A protein surface that mixes exposed hydrocarbon with charged side chains and bare backbone poses a double problem: a binder must cover the greasy parts while replacing the hydrogen bonds to water that any buried polar group gives up. Here that surface belonged to a CHY zinc finger from Corynebacterium, and the starting design was a helical minibinder of 83 residues. However plausible, the structures and binding effects described were computed, not measured.

Target sequence: MAPAPSPRPAIHGVDVDPYGRCCHYRSSVDVIANRCATCNAWWACYQCHEQCADHPFGTVSVDADNTILCGVCGITMGYVLYARTHSCPHCGHGFNPGCALHKELYFHT

Starting binder sequence: SFEEEVEDKLRIHRAVFEMFAEDPEERREPERIKEETRRLLEEYKRWRRRGGGGDRRLDEEYERRLEELLRRLYARAEKYAPQ

Backbone model:
């Protein structure tokens, strides 16, 4: 018998679909979520957090584990692994490479 | 290092335009800017290897020019780059 799939962590945001794509960014590769250190929740994008949360985004260390979530398969990873590739290391689904241009919104060094 | 940051940003911008800019016309100006950035970065690296890195004013000028080129790339990539 195949094991039952584990539930993916909830991804917060505005009009978030089953793959974690919010109303702001809906391309086939806009499937990652970032963890806010303040609320410890996964957010589809920075604008979603600004619209919905009652606090500034809590950045995480660039060296921390489990700070980026793949909305397709639910695994988490750290920034270093994420930044090496533009696809999920578990399921192979592509990630938008442009997210790395806004690293400082989500990460501190 | 500053040079590593420039290399990383060139790599990221290349991936963005390759993924999203389907029309070759959309790629021409970003390609020119990337090539100019690469040439200037190599010039900066050579200048520093010749012992020029002790002149802070010239370091800052190279870095200012490189940052301006990266801003021009970002302006064209911004529509594809999620916050």
């Amino acid at each position: 018998m195949a094991p039952a799939p584990s539930p993916r962590p909830a991804i917060h945001g505005v009009d978030v679909d089953p793959y974690g794509r919010c109303c702001h960014y809906r391309s086939s590769v806009d499937v990652i979520a970032n963890r806010c250190a303040t609320c410890n929740a996964w957010w589809a994008c920075y604008q979603c957090h600004e619209q919905c949360a009652d606090h500034p985004f809590g950045t995480v260390s660039v060296d921390a584990d489990n700070t980026i979530l793949c909305g397709v398969c639910g695994i988490t990873m750290g920034y270093v692994l994420y930044a090496r590739t533009h696809s999920c290391p578990h399921c192979g689904h592509g990630f938008n490479p442009g997210c790395a241009l806004h690293k400082e919104l989500y990460f501190h060094t | 290092s500053f040079e590593e940051e420039v290399e990383d940003k060139l790599r990221i911008h290349r991936a963005v335009f390759e993924m999203f800019a389907e029309d070759p016309e959309e790629r021409r100006e970003p390609e020119r800017i990337k090539e100019e950035t690469r040439r200037l970065l190599e010039e900066y690296k050579r200048w520093r290897r010749r012992g020029g890195g002790g002149d802070r004013r010239l370091d800052e000028e190279y870095e200012r020019r490189l940052e301006e080129l990266l801003r021009r790339l970002y302006a064209r990539a911004e529509k594809y780059a999620p916050q």

In the starting model, the binder's first helix laid Ile12, His13, Ala15, Val16, Met19 and Phe20 across a patch formed by the target's Val29, Asn96, Pro97, Ala100 and Leu101. Tyr74, in the third helix, met target Leu101 and His102, and the binder's C-terminal tail reached target Tyr25 and Tyr106. Each mutant was made from the best design so far, called the incumbent, and compared with it.

The first mutant combined p.Met19Tyr in the first helix with p.Pro82Gly in the tail, and was predicted to bind better. Tyr19 kept methionine's contact with target Pro97 but not with Val29. Gly82 gave up proline's packing against target Tyr25, Asn96 and Cys99, while its backbone kept a hydrogen bond to His102 and added others to Tyr25 and the backbone of Gly98. Glycine allows backbone angles that proline forbids, which may have let the tail settle differently.

Elsewhere, binder Glu5 and Asp8 gained salt bridges to target Lys103, and Asp8 a hydrogen bond to target Tyr79, although some contacts lapsed, including the hydrogen bond from binder Tyr74 to target His102. Neither mutation could be credited alone, and both were carried forward.

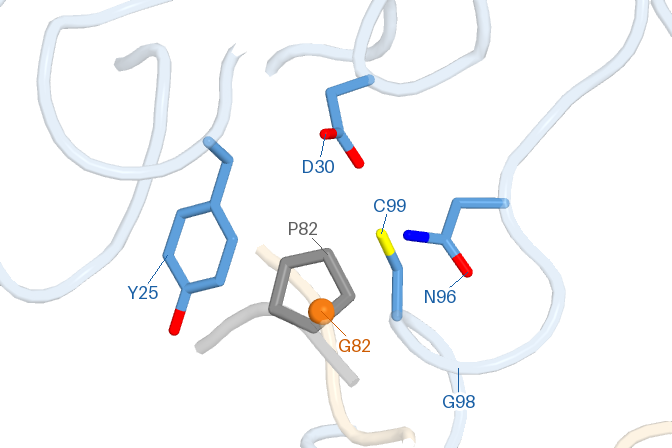
The p.Pro82Gly site, with the old residue in gray, the new one in orange, and target Tyr25, Asp30, Asn96, Gly98 and Cys99 in blue. Only one of the repeated predictions is pictured each time, with dashes for its possible hydrogen bonds; the discussion ignores those that don't recur across predictions.

With p.Glu5Val and p.Arg11Phe, both in the first helix, computed binding went down sharply. Glu5 had paired with target Lys103 and rested against Thr109, whereas valine found no lasting partner. Arg11 had hydrogen-bonded to target Tyr79 and the backbone of Ala83, whereas phenylalanine only leaned on Arg84. Exchanging polar groups for hydrocarbon probably explained the loss, though each mutation's share was unknown.

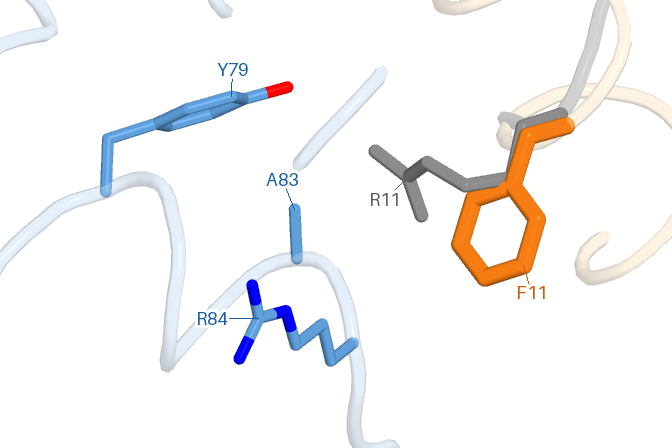
The p.Arg11Phe mutation beside target Tyr79, Ala83 and Arg84.

Farther along that helix, the pair p.Tyr19Lys and p.Phe20His was predicted to be deleterious. Lys19 still touched target Pro97, but His20 lost phenylalanine's hold on it. New contacts appeared elsewhere, such as a hydrogen bond from binder Glu78 to target His102, while the Glu5 salt bridge and the bond from Asp8 to target Tyr79 disappeared. Proline rings sit well against aromatic faces, so these more polar replacements may have covered Pro97 less effectively.

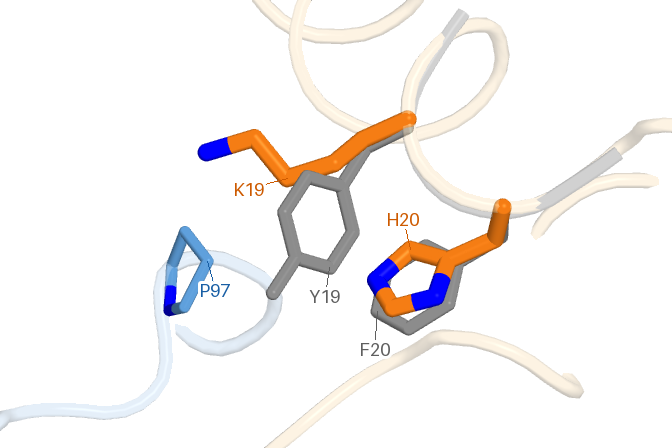
The p.Tyr19Lys and p.Phe20His mutations near target Pro97, with the old binder superimposed on the new pose.

The next mutant carried p.Ile12Gln in the first helix and p.Gly82His in the tail, and its predicted affinity was much lower. It could not be placed reliably on the target, so only the old contacts offered clues. Ile12 had covered target Ala100 and Leu101, nonpolar partners ill suited to an amide. Gly82 had bonded through its backbone, at a spot where histidine might have been crowded. Either change could have been responsible.

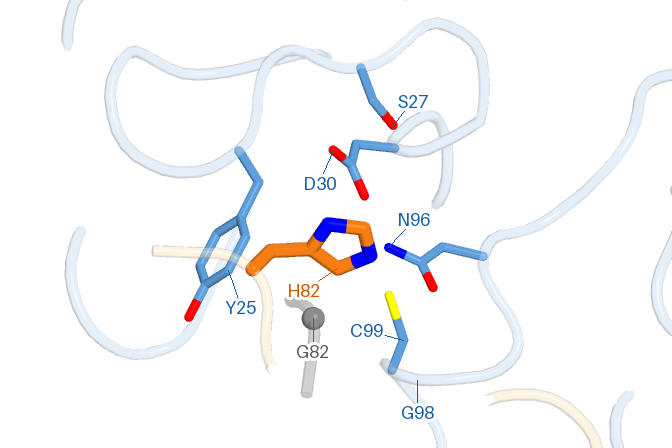
The p.Gly82His mutation among target Tyr25, Ser27, Asp30, Asn96, Gly98 and Cys99, with the mutant superimposed on the earlier design's pose.

At the binder's C terminus, p.Gln83Val alone was predicted to be strongly deleterious. In the incumbent, Gln83 nestled among target Tyr25, Asp30, Ile32 and Cys99, hydrogen-bonding to the backbones of Asp30, Ile32 and Ala44, while its own backbone bonded to Tyr106. The mutant had no dependable bound arrangement. Glutamine's amide can both donate and accept hydrogen bonds, and short, branched valine presumably left that target backbone unsatisfied.

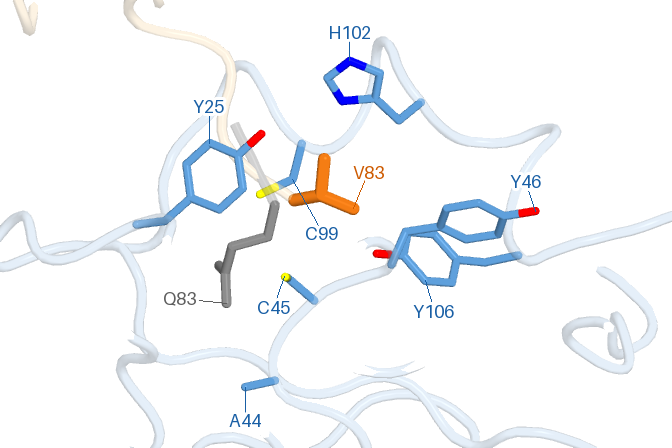
The p.Gln83Val mutation with target Tyr25, Ala44, Cys45, Tyr46, Cys99, His102 and Tyr106.

When p.Arg11Asp reversed a charge on the first helix, the modelled interface deteriorated. Aspartate kept none of arginine's contacts with target Tyr79 and Ala83. The Glu5 salt bridge and the Asp8 hydrogen bond went too, despite gains such as binder Phe20 touching target Gly98. This single mutation suggested that position 11 benefited from arginine's reach and hydrogen-bond donors.

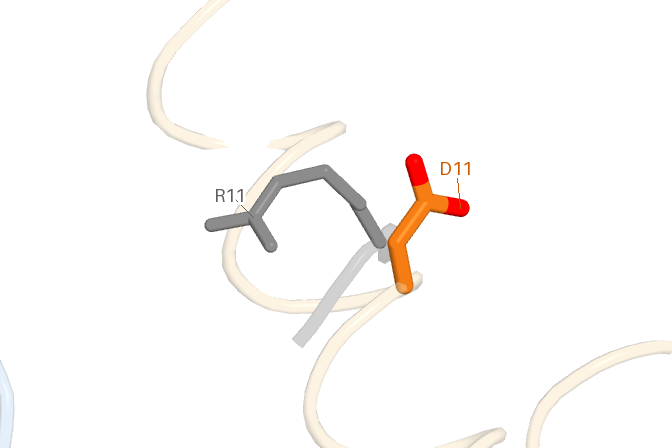
The p.Arg11Asp mutation, with the old binder superimposed on the new pose and no target residue near enough to draw.

A mutant bearing p.Asp8Asn in the first helix and p.Tyr80Arg in the third was predicted to bind far worse. Its position on the target was uncertain. Asp8 had engaged target Tyr79 and Lys103, and asparagine, although similar in shape, cannot form a salt bridge. Binder Tyr80 had only grazed target Asn96, Gly98 and Leu101, but a new positive charge there could also have done harm.

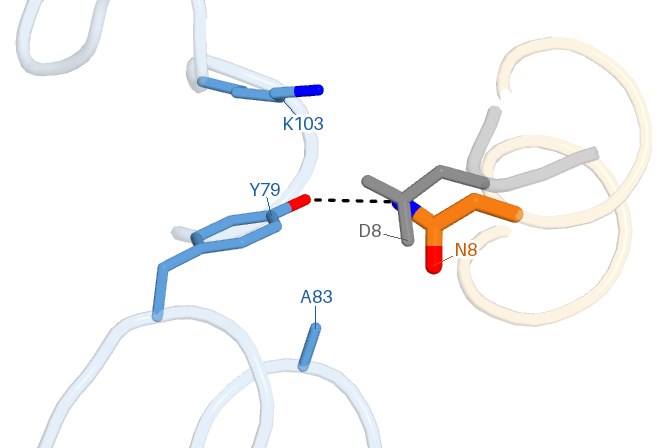
The p.Asp8Asn mutation facing target Tyr79, Ala83 and Lys103.

The single mutation p.Asp8Tyr sent computed binding steeply down. Again no trustworthy complex emerged, but this time the effect belonged to position 8. A bulky, neutral ring was probably a poor substitute for a small carboxylate that served target Tyr79 and Lys103 at once.

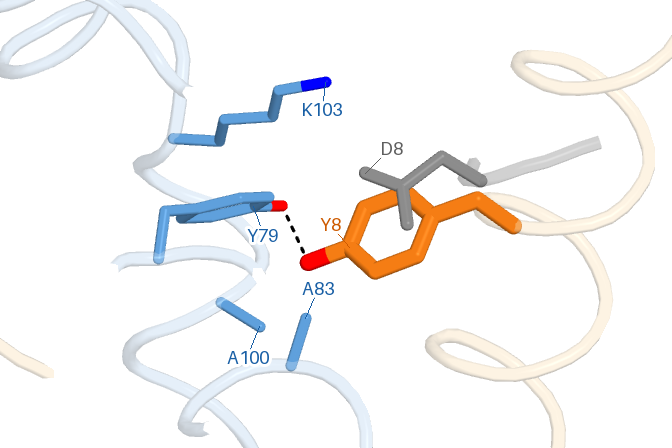
The p.Asp8Tyr mutation with target Tyr79, Ala83, Ala100 and Lys103.

Midway along the first helix, p.Ala15Asn was predicted to be beneficial. Alanine had scarcely reached target His86 and Pro97, whereas asparagine packed against His86. No new hydrogen bond appeared, so the gain plausibly came from a longer side chain closing a gap, a reminder that polar residues can also contribute through shape. Asn15 joined Tyr19 and Gly82 in the new incumbent.

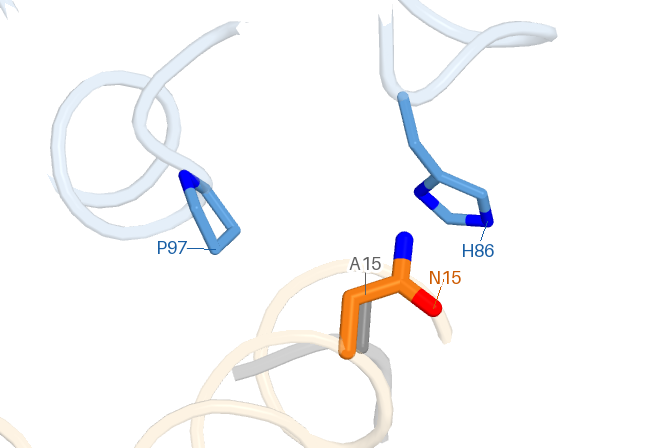
The p.Ala15Asn mutation next to target His86 and Pro97.

Combining p.Arg11Phe with p.Phe20Tyr lowered predicted affinity. Phe11 merely brushed target Ala83 and Arg84, without arginine's hydrogen bonds, and binder Glu5 slipped off target Thr109. Tyr20 traded packing on target Pro97 for a hydrogen bond to Asn96. The result agreed with the earlier replacements of Arg11, although the tyrosine may have contributed.

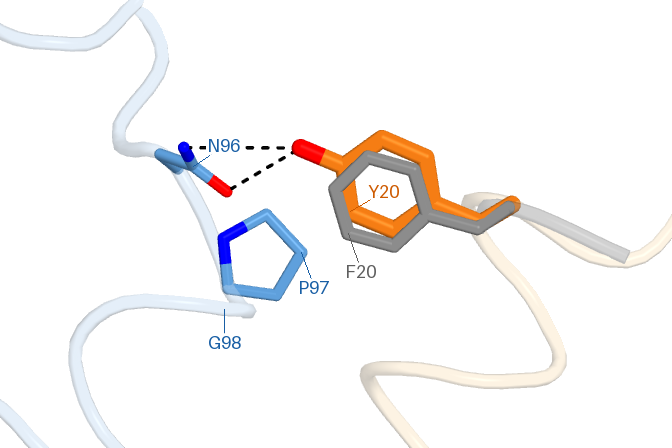
The p.Phe20Tyr mutation alongside target Asn96, Pro97 and Gly98.

With p.Asp8Leu, the modelled interface deteriorated markedly. Leucine lay against target Tyr79 and Ala83, but could neither hydrogen-bond to Tyr79 nor pair with Lys103. Binder Arg11 and Ile12 picked up some packing, while the salt bridge from binder Lys9 to target Glu104 and the contact of Asn15 with target His86 were among the losses. Taken with the tyrosine result, this implied that added hydrophobic surface could not replace aspartate's polar interactions.

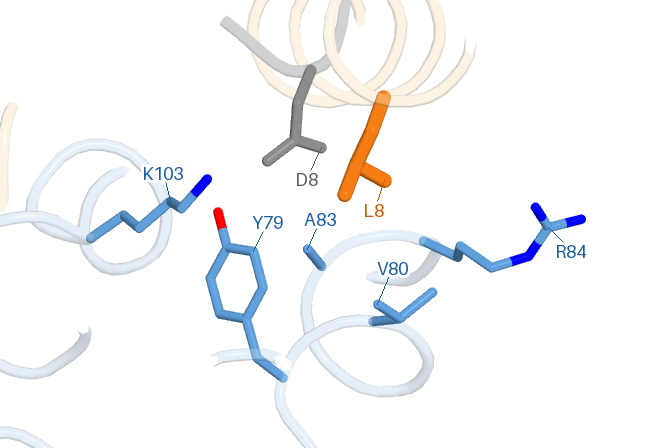
The p.Asp8Leu mutation amid target Tyr79, Val80, Ala83, Arg84 and Lys103.

The first-helix mutations p.Val16Ile and p.Phe20Tyr together gave a much lower predicted affinity. Ile16 retained valine's contacts with target Pro97 and Leu101 and added Gly98, while Tyr20 stayed on Pro97 and hydrogen-bonded to Asn96. These local contacts did not explain the drop. Binder Ile12 did lose target Leu101, and Glu5 lost target Thr109, so the extra bulk may have displaced the helix.

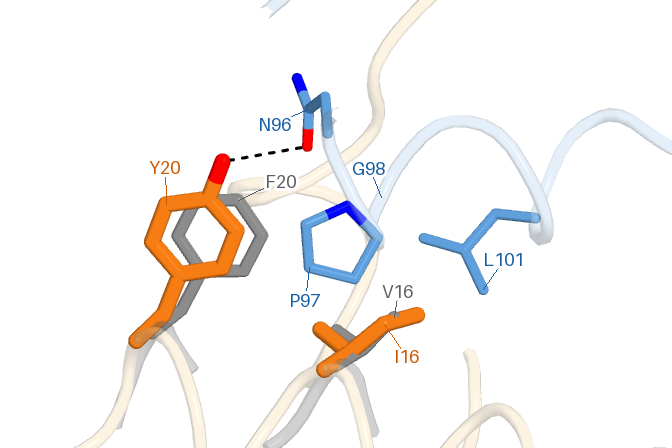
The p.Val16Ile and p.Phe20Tyr mutations over target Asn96, Pro97, Gly98 and Leu101.

The mutant with p.Lys9Arg and p.Arg11Gln, on the same helix, was predicted to bind worse. Arg9 preserved lysine's salt bridge to target Glu104, but Gln11 made no persistent contact in place of those with target Tyr79 and Ala83, and Glu5 again left target Thr109. Position 11 seemed the likelier cause, since glutamine is shorter than arginine and uncharged, but the pair did not isolate it.

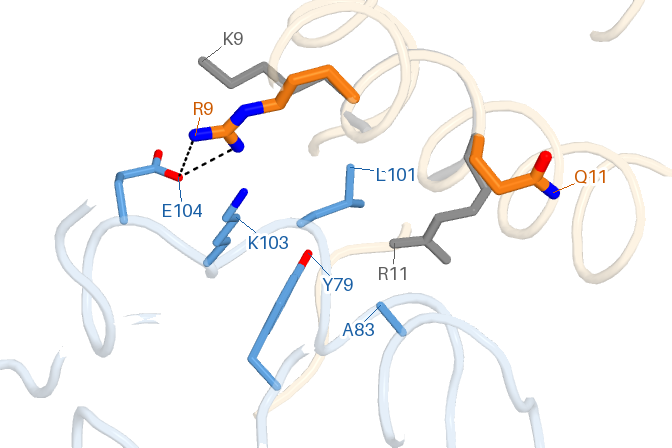
The p.Lys9Arg and p.Arg11Gln mutations with target Tyr79, Ala83, Leu101, Lys103 and Glu104.

For p.Phe20Val in the first helix with p.Gln83His in the tail, computed binding fell a long way. No reliable placement was found. Valine would offer target Pro97 less surface than phenylalanine had, and a rigid histidine ring might miss the target backbone groups that glutamine had reached. Position 83 had already proved sensitive alone, but here the effects could not be separated.

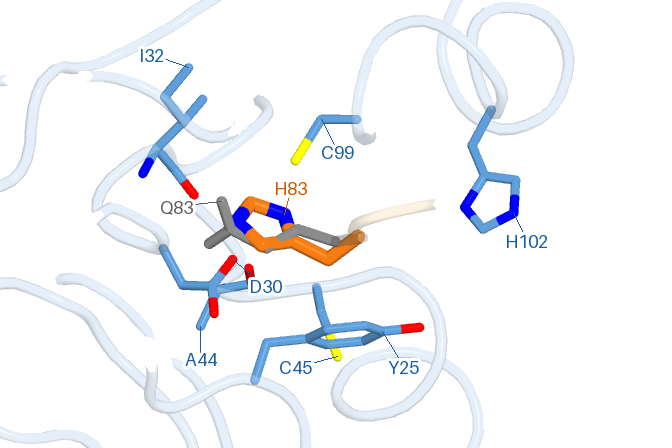
The p.Gln83His mutation among target Tyr25, Asp30, Ile32, Ala44, Cys45, Cys99 and His102.

Pairing p.Ala77Pro in the third helix with p.Ala81Val in the tail was predicted to be highly deleterious. Both alanines had sat against target Leu101, with Ala81 also touching His102, and the mutant's bound geometry was too uncertain to read. Proline lacks the backbone hydrogen that a helix uses and may have distorted it, while valine may have been too large for such a close approach.

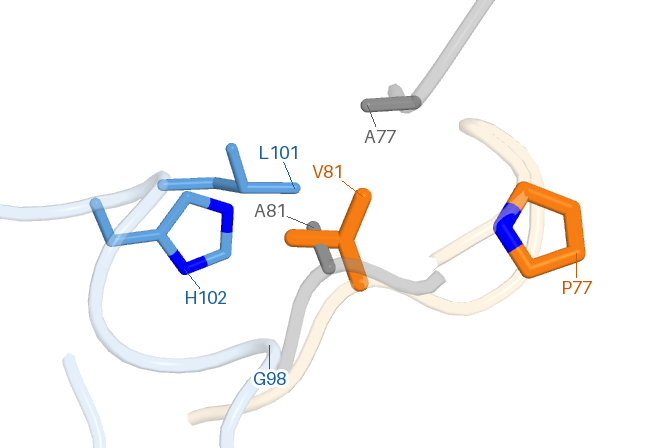
The p.Ala81Val and p.Ala77Pro mutations beside target Gly98, Leu101 and His102.

On its own, p.Tyr19Leu made predicted affinity far lower. Leucine touched target Pro97 just as tyrosine had, and binder Gln83 even gained a hydrogen bond to the backbone of target Val31, so the contacts left the result unexplained. A flat aromatic face may have suited the proline better than a branched chain.

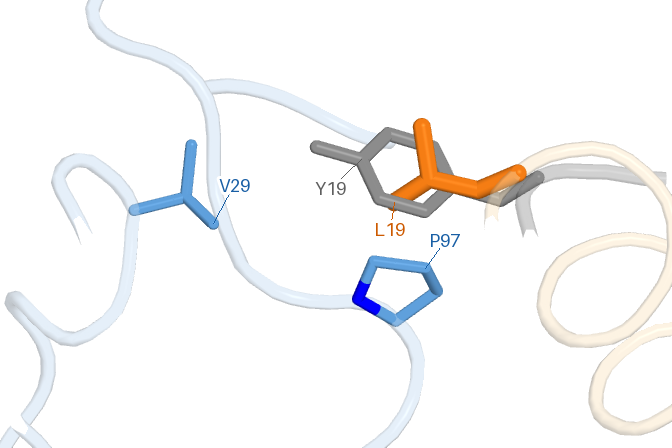
The p.Tyr19Leu mutation near target Val29 and Pro97.

With p.Asn15Ser and p.Tyr19Phe, computed binding went down. Ser15 hydrogen-bonded to target His86 instead of packing against it, and Phe19 remained on target Pro97. Asparagine's bulk or tyrosine's hydroxyl might have mattered, but the contacts did not settle the question, and the incumbent was retained.

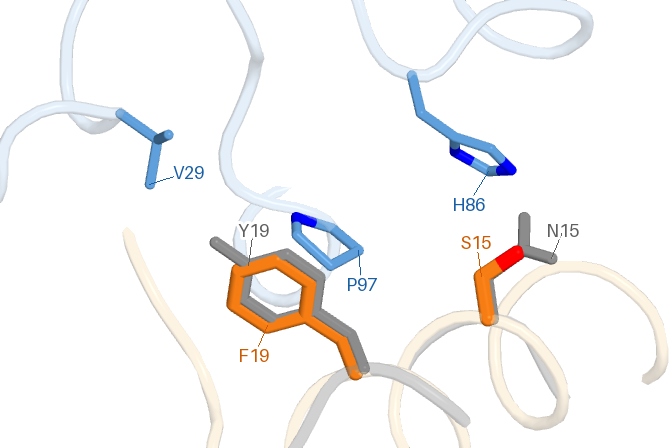
The p.Asn15Ser and p.Tyr19Phe mutations with target Val29, His86 and Pro97.

The best design overall therefore carried p.Ala15Asn, p.Met19Tyr and p.Pro82Gly. It was predicted to bind far better than the starting design, and its interface was modelled with confidence.

Final binder sequence: SFEEEVEDKLRIHRNVFEYFAEDPEERREPERIKEETRRLLEEYKRWRRRGGGGDRRLDEEYERRLEELLRRLYARAEKYAGQ

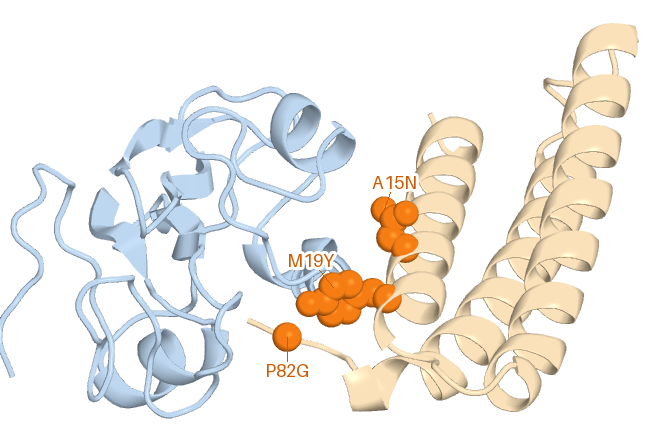
The whole final complex, with the target in pale blue, the binder in pale orange, and the side chains that differ from the start as orange spheres.

Against this target, the predictions favored a helix that began with charged contacts and continued with largely nonpolar ones. The charged part called for a small acid at binder position 8 to meet target Tyr79 and Lys103, and arginine at 11 to reach target Tyr79 and Ala83, accompanied by salt bridges from binder Glu5 and Lys9. Beyond it, asparagine at 15 suited target His86, Ile12 and Val16 covered the patch around target Leu101, and the rings of Tyr19 and Phe20 met target Pro97. At the other end of the binder, the favored design had alanines at 77 and 81, glycine at 82 for backbone hydrogen bonding, and glutamine at 83 to satisfy the target's backbone.

The evidence was firmest for binder positions 8, 11, 15, 19 and 83, each of which was mutated alone. The predictions argued against hydrophobic replacements for Asp8 or Gln83, against shortening Arg11 or reversing its charge, and against leucine at 19. Less directly, they discouraged proline in the third helix and extra bulk in the close-packed center or tail, even where that bulk brought a new hydrogen bond.